A binder for this site on the small ribosomal subunit protein uS7 faces a mixed chemical problem. The surface is mostly helical, and charged side chains that interact well with water lie close to aromatic and other nonpolar ones.

Target sequence: MSRRTRAILRPVTADPLYASRLVTMMTNKLMKEGKKATAERILYSALERVQERTGREPLDVFNQAVLNCTPRIEVKARRVGGATYQVPMEVRQERGTSLALRWLVQFSRKRSGKSMVDKLSNELMDAANDTGSAVRKREETHRMAEANKAFAHYRY

Starting binder sequence: DRKARIARAALAELDRLFESGEATDETLGALFNNVIAQTSEVDDDTAEFFELFSEFLDKLKAFLRSQ

The two are predicted to dock like this:
């Protein structure tokens, strides 16, 4: 009913089915052309598919998938005198969650398959098991940042 | 496809630098920065790219640990 007891001044509220802000955030990332109800239906159907396929609680699988895709460090391009440098930066929690959700959506869309429900459920299950394309993106993001830090040391 | 092509070229250049004795902090750092710059503007992450880029980073890491 009311969300004012916890969240102050933020637009993202807990979703009505799982009482999860993260589910609402994923709905927003899935949304096209302002069609929130359609995005909600896709996400809830995908979570139901996950339960059917794995027998696990859908929110647990979803939370694990997001966790596994959340980067802690990334490189950021900076321009200095016409040259572009890659600088390692810690990722704030809010941005890290946003990136994880974005990658899960983007790589779900790139999967082969009949429906977004199938594609999203498969990507979520893979990510929860620490595999799949979104997890690979997080891994490469971390490895890129680690390599950048190592070479920045030697460049001095 | 494009990212994979970039990664393949980077691996070939890395191997050439090792074989020619030209692998130094400066030459490998320049190669690394160039690869990152080229791939950061492309949104085509494929399984082939991930594998090639992982190999590239592994070889760089091995060099750094050797000296």
């Amino acid at each position: 009913m009311s969300r004012r007891t916890r969240a102050i001044l933020r637009p993202v509220t807990a979703d009505p089915l799982y009482a999860s802000r993260l589910v609402t955030m994923m709905t927003n990332k899935l949304m096209k052309e302002g069609k929130k109800a359609t995005a909600e239906r896709i996400l809830y159907s995908a979570l139901e598919r996950v339960q059917e396929r794995t027998g696990r609680e859908p929110l647990d699988v979803f939370n694990q998938a997001v966790l596994n895709c959340t980067p802690r460090i990334e490189v950021k391009a900076r321009r200095v005198g016409g040259a572009t440098y890659q600088v390692p930066m810690e990722v704030r929690q809010e941005r890290g969650t946003s990136l994880a959700l974005r990658w899960l959506v983007q790589f779900s869309r790139k999967r082969s398959g009949k429906s977004m429900v199938d594609k999203l459920s498969n990507e979520l299950m893979d990510a929860a098991n620490d595999t799949g394309s979104a997890v690979r993106k997080r891994e490469e993001t971390h490895r890129m940042a680690e390599a950048n830090k190592a070479f920045a040391h030697y460049r001095y | 496809d494009r990212k994979a092509r970039i990664a393949r070229a980077a691996l070939a250049e890395l191997d050439r630098l090792f074989e020619s004795g030209e692998a130094t902090d400066e030459t490998l750092g320049a190669l690394f920065n160039n690869v990152i710059a080229q791939t950061s503007e492309v949104d085509d992450d494929t399984a082939e790219f991930f594998e090639l880029f992982s190999e590239f980073l592994d070889k760089l890491k091995a060099f750094l640990r050797s000296q």

The binder is a 67-residue minibinder, so every residue numbered above 67 belongs to the target. Each variant adds one mutation to the best design so far, called the baseline, and is compared with it. All structures and effects here come from computation, and none from experiment.

## Asp58→Tyr

Asp58, on binder helix 3, forms a salt bridge with target Arg143. Does Asp58→Tyr strengthen predicted binding?

No, predicted binding gets far weaker, and the starting design remains the baseline. The variant cannot be placed reliably on the target. A neutral ring cannot form the salt bridge, which probably explains part of the loss.

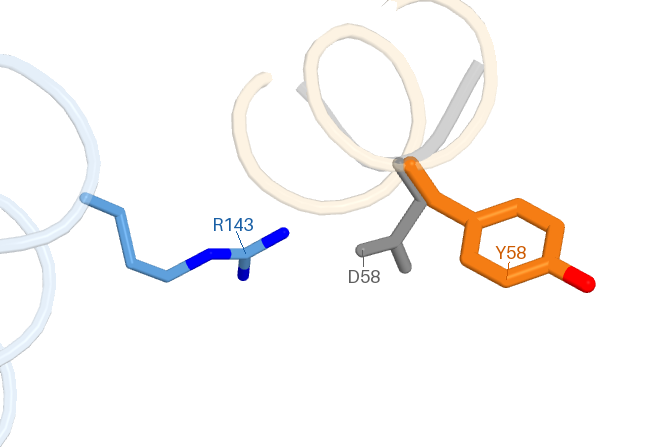
Asp58→Tyr is laid onto the baseline's pose beside target Arg143, with the old side chain in gray, the new one in orange and the target's residues in blue. In every panel, a dashed line is a polar contact in that particular model; a bond that most other predictions lack is treated as absent in the text.

## Leu28→Arg

Leu28, on binder helix 2, rests against target Phe151. Is predicted binding gained or reduced with Leu28→Arg?

It is greatly reduced, so leucine stays. No dependable bound structure emerges, but a charged group that prefers water is plausibly a poor replacement for leucine in this nonpolar contact.

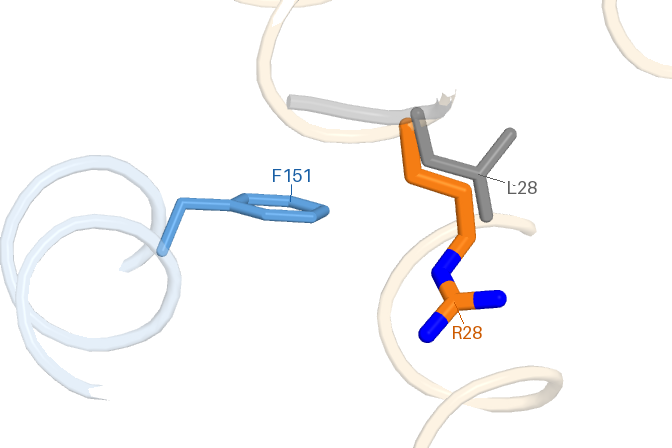
Leu28→Arg is overlaid on the baseline's pose, next to target Phe151.

## Ser54→Ala

Ser54, on binder helix 3, makes a hydrogen bond to target Arg143. With Ser54→Ala, would the binder be expected to hold on more firmly?

No, less firmly, and the mutation is dropped. The variant's position on the target is uncertain. Alanine is serine without its hydroxyl, so the missing hydrogen bond is a likely cause.

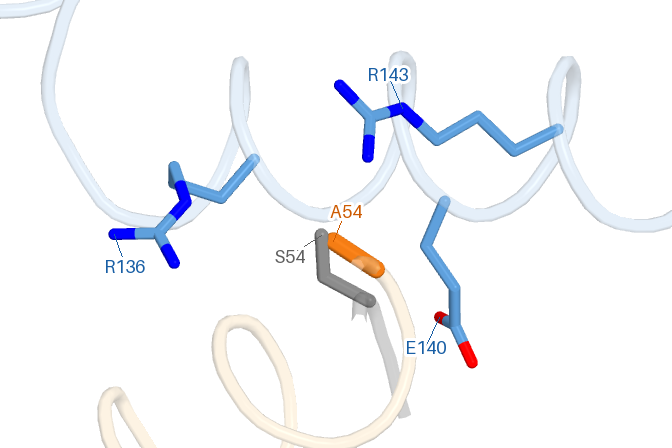
Ser54→Ala is shown with target Arg136, Glu140 and Arg143.

## Phe53→Arg

Phe53, on binder helix 3, lies against target Met144. Is the Phe53→Arg variant predicted to bind more tightly than the baseline?

No, its predicted binding is far weaker, and the baseline stands. Its contacts cannot be assigned with confidence. Methionine offers a greasy surface that probably does little to repay the cost of burying a charge.

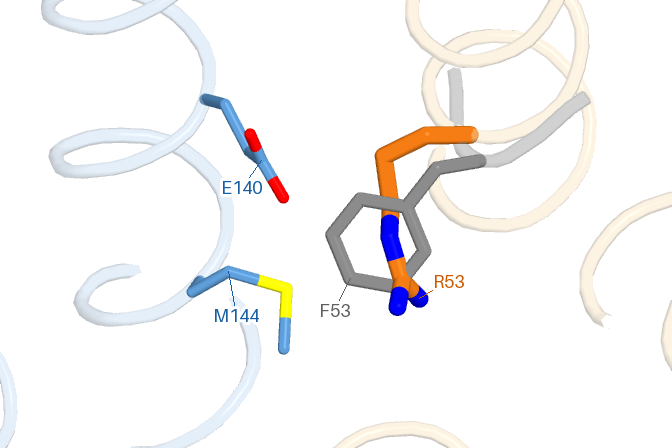
Phe53→Arg appears beside target Glu140 and Met144.

## Phe49→Tyr

Phe49, on binder helix 3, has no consistent contact with the target. Does Phe49→Tyr strengthen modelled binding?

Yes, modelled binding strengthens, and this variant becomes the baseline. Tyr49 lies against target Glu140 and forms a hydrogen bond with it. The added hydroxyl appears to give the ring a polar partner that phenylalanine cannot use.

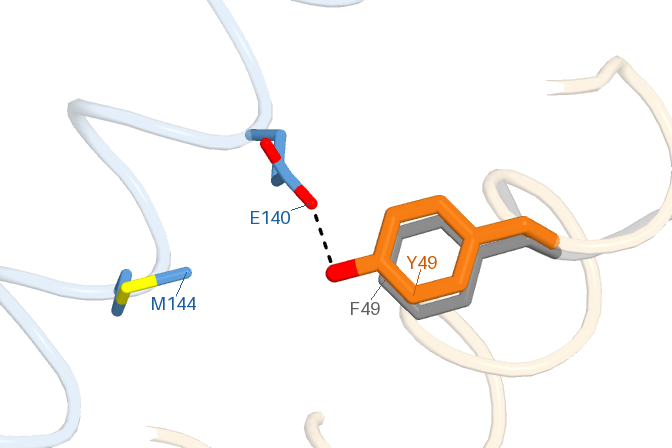
Phe49→Tyr is drawn with target Glu140 and Met144.

## Leu28→Tyr

In the new baseline, binder Leu28 still touches target Phe151. Is computed binding gained or reduced with Leu28→Tyr?

Neither; it is about the same, and Leu28 is retained. Tyrosine meets the same target ring. Taken with the arginine result, this suggests that the position needs an uncharged packing surface, either aliphatic or aromatic.

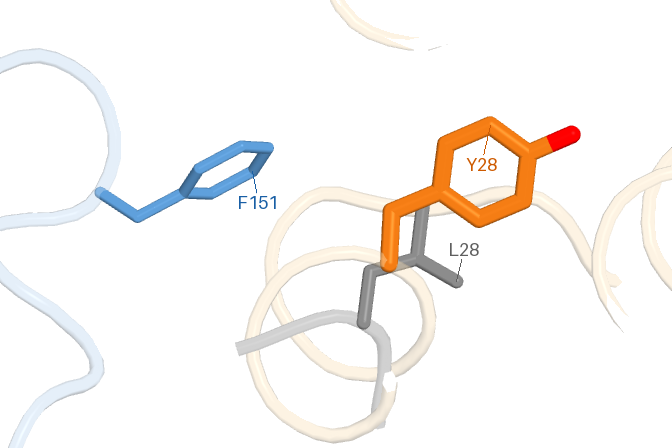
Leu28→Tyr is shown beside target Phe151.

## Asp58→Lys

Binder Asp58 pairs its negative charge with target Arg143. Would Asp58→Lys give a firmer predicted hold?

No, a looser one, so aspartate stays. There is no trustworthy model of the new contacts, though lysine would put one positive charge near another. Tyrosine and lysine both give up the salt bridge and both fare worse, which points to the value of the acid.

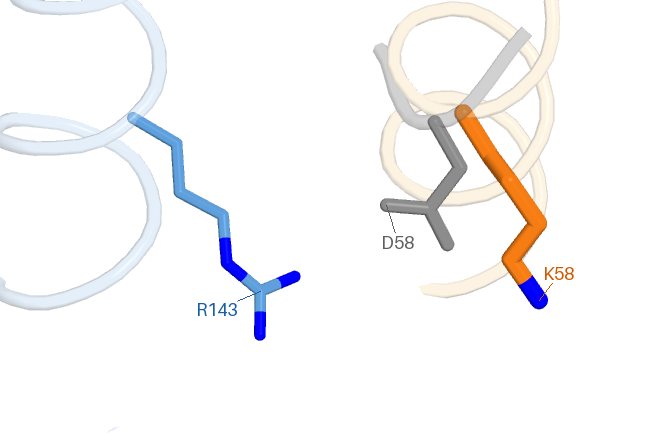
Asp58→Lys appears with target Arg143.

## Ala47→Leu

Ala47, on binder helix 3, only grazes target Arg136. Is the Ala47→Leu variant expected to bind more tightly than the baseline?

No, expected binding is essentially unchanged, and the mutation is not kept. Leucine reaches target Ser133, but a small polar residue probably offers little hydrophobic surface to bury.

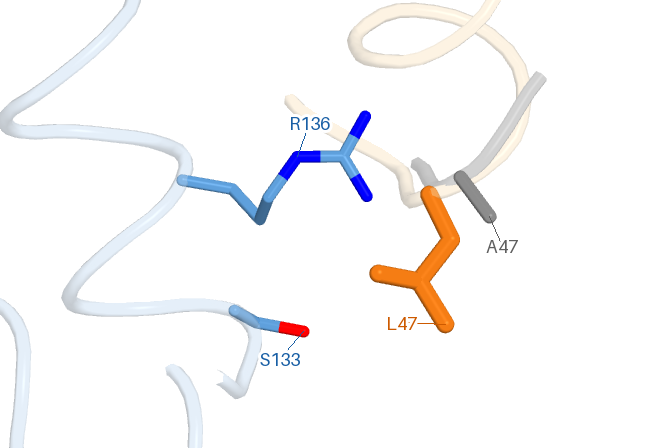
Ala47→Leu is drawn with target Ser133 and Arg136.

## Leu57→Lys

Leu57, on binder helix 3, presses against target Arg143. Does Leu57→Lys strengthen predicted binding?

No, predicted binding weakens sharply, and leucine stays. The bound arrangement is unresolved. Leucine can cover the hydrocarbon stretch of an arginine, whereas lysine brings a like charge that may repel it.

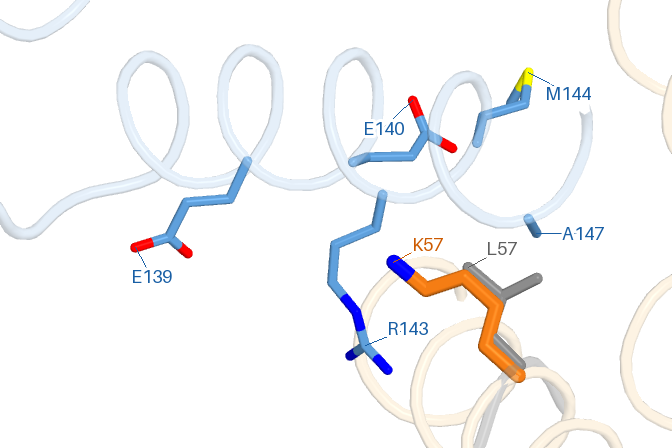
Leu57→Lys is laid onto the baseline's pose among target Glu139, Glu140, Arg143, Met144 and Ala147.

## Phe50→Trp

Phe50, on binder helix 3, sits against target Arg136, Lys137 and Glu140. Is modelled binding gained or reduced with Phe50→Trp?

It is reduced, and the baseline is unchanged. Trp50 keeps Arg136 and Lys137 but loses Glu140. Elsewhere, binder Asp45 stops packing against target Lys137 and binder Leu60 leaves target Phe151, while binder Leu64 and Gln67 pick up target Tyr154. Such distant changes suggest that the larger ring shifts how the binder sits.

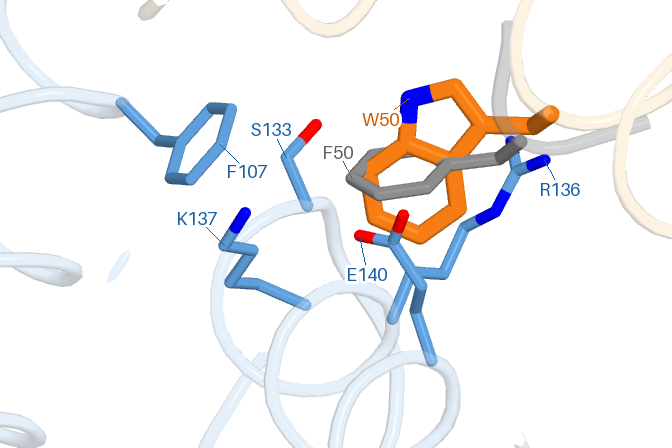
Phe50→Trp is shown among target Phe107, Ser133, Arg136, Lys137 and Glu140.

## Leu64→Trp

Leu64, near the end of binder helix 3, contacts target Phe151. With Leu64→Trp, would the binder be expected to grip more firmly?

No, less firmly, so Leu64 remains. Tryptophan spreads over target Ala147, Ala150, Phe151 and Tyr154. These contacts do not explain the loss, but they show that touching more residues need not improve a design.

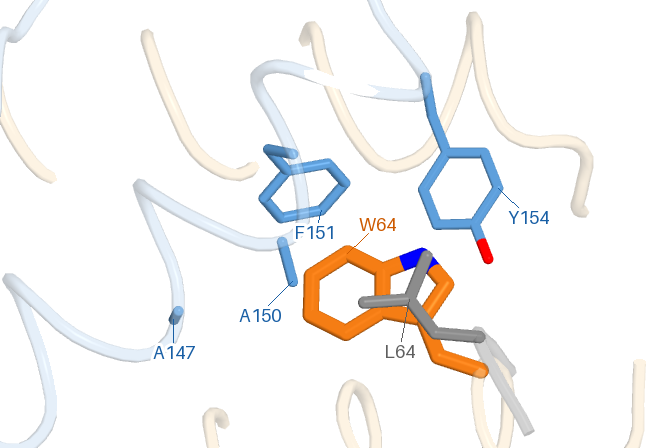
Leu64→Trp appears with target Ala147, Ala150, Phe151 and Tyr154.

## Ser54→Tyr

Binder Ser54 is hydrogen-bonded to target Arg143. Is the Ser54→Tyr variant computed to bind more tightly than the baseline?

No, computed binding is weaker, and serine stays. Tyr54 lies against target Glu140 and Arg143, and its hydrogen bond goes to the backbone of target Arg136. These contacts apparently do not make up for a compact side chain bonded to Arg143.

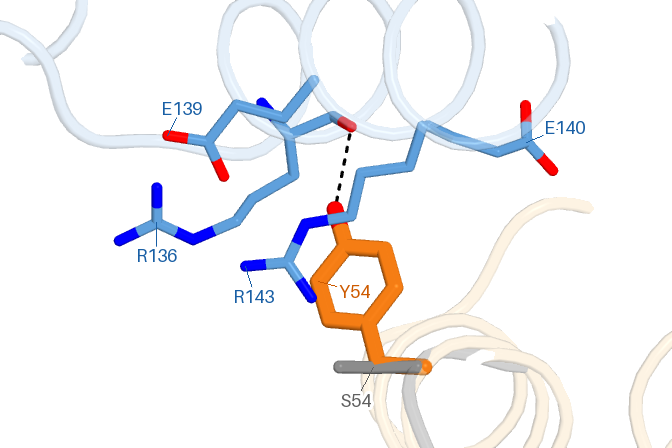
Ser54→Tyr is drawn with target Arg136, Glu139, Glu140 and Arg143.

## Phe50→Tyr

The ring of binder Phe50 meets target Arg136, Lys137 and Glu140. Does Phe50→Tyr strengthen predicted binding?

No, predicted binding gets much weaker, and the mutation is discarded. Without a reliable complex, the cause is uncertain, but the hydroxyl may lack room or a partner. Together with tryptophan, it suggests a space closely fitted to phenylalanine.

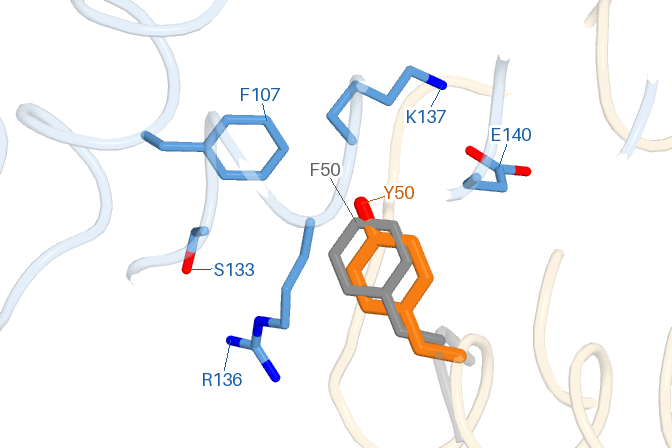
Phe50→Tyr is shown with target Phe107, Ser133, Arg136, Lys137 and Glu140.

## Ser54→Gln

Binder Ser54 has target Arg143 as its hydrogen-bond partner. Is expected binding gained or reduced with Ser54→Gln?

It is reduced, and the baseline holds. Glutamine keeps a hydrogen bond to Arg143 and also leans on it, so the contacts alone do not account for the result. Since alanine and tyrosine also fall short, the position probably favors a side chain both small and polar.

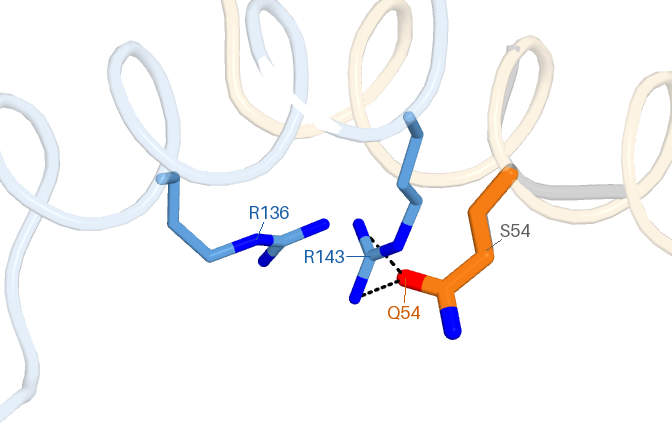
Ser54→Gln appears beside target Arg136 and Arg143.

## Gly29→Met

Gly29, on binder helix 2, makes only glancing contact with target Phe151. Would Gly29→Met give a firmer modelled hold?

No, it is about as firm as before, and glycine is kept. Methionine does settle against Phe151. That ring already has several binder neighbors, so another may add little.

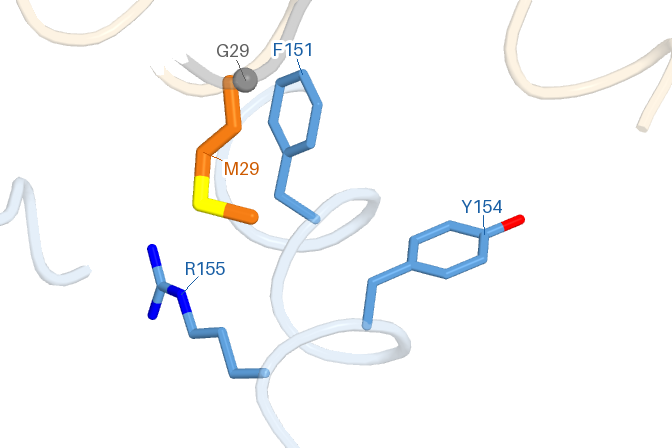
Gly29→Met is drawn with target Phe151, Tyr154 and Arg155.

## Asp25→Ile

In the baseline, Asp25 on binder helix 2 touches target Tyr154 and forms a hydrogen bond with it. Is the Asp25→Ile variant predicted to bind more tightly?

Yes, far more tightly, and it becomes the baseline, carrying Tyr49 along. Ile25 gives up the hydrogen bond but stays against Tyr154, which binder Leu64 and Gln67 now also contact. A nonpolar side chain probably suits this ring better than a carboxylate, which is costly to withdraw from water.

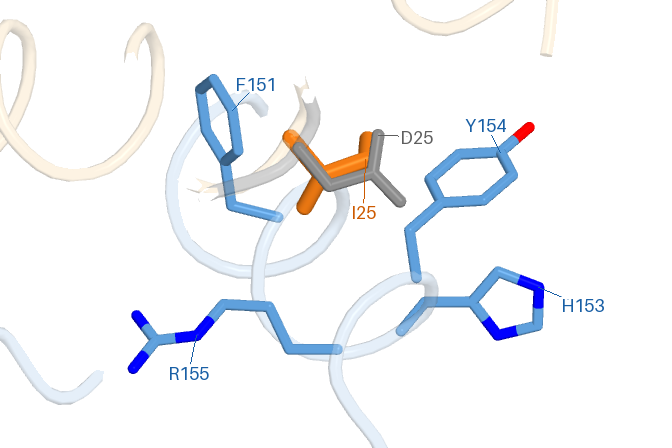
Asp25→Ile is shown with target Phe151, His153, Tyr154 and Arg155.

## Phe53→Ile

Binder Phe53 now rests on target Glu140 and Met144. Does Phe53→Ile strengthen computed binding?

Yes, computed binding strengthens greatly, and the mutation joins the baseline. Ile53 touches only Met144, and binder Ile36 loses its own contact with that residue. These losses do not explain the gain. A smaller branched side chain may let the surfaces fit more comfortably while remaining nonpolar, unlike arginine.

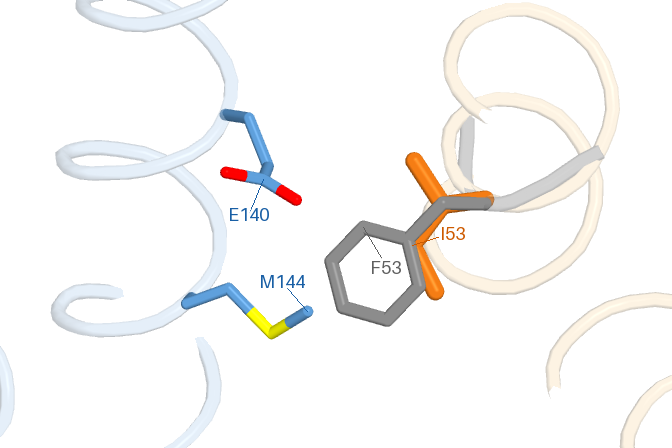
Phe53→Ile appears with target Glu140 and Met144.

## The best design

The best design combines Asp25→Ile, Phe49→Tyr and Phe53→Ile. Its predicted binding is far stronger than that of the starting binder, and its interface is modelled with confidence.

Final sequence: DRKARIARAALAELDRLFESGEATIETLGALFNNVIAQTSEVDDDTAEYFELISEFLDKLKAFLRSQ

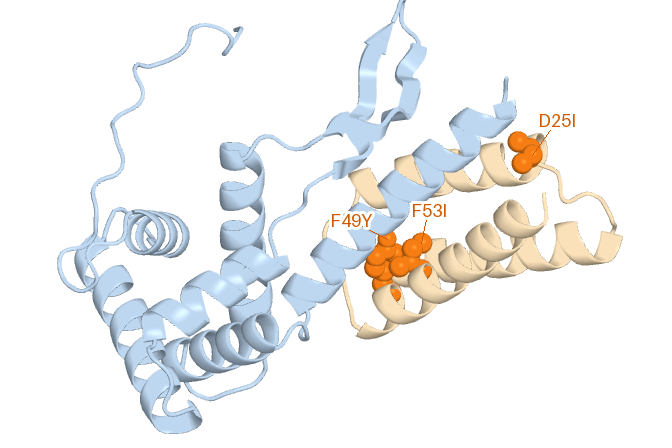
The whole final complex shows the target in pale blue and the binder in pale orange, with side chains that differ from the start as orange spheres.

## What this target wants

The predictions favor nonpolar cover for target Met144, Phe151 and Tyr154. On the binder, isoleucine is preferred at position 53 against Met144 and at position 25 against Tyr154. Leu64 suits Phe151, as does leucine or tyrosine at position 28. Binder Phe32 and Leu60 also cover this patch, while Ile36 meets target Val75 and Gln86 and Asp45 pairs with target Lys137, though no variant tests these positions.

Along the charged stretch, the predictions favor closely matched partners. Target Arg143 takes an acid at binder position 58, a small hydrogen-bonding serine at 54 and a nonpolar leucine at 57. Binder Tyr49 supplies a hydrogen bond to target Glu140, and the plain ring of binder Phe50 fits among target Phe107, Arg136, Lys137 and Glu140.

The predictions disfavor positive charge at binder positions 28, 53, 57 and 58, loss of the polar links to Arg143, and bulkier side chains at 50, 54 and 64. Extra contact from leucine at 47 or methionine at 29 brings no clear predicted benefit.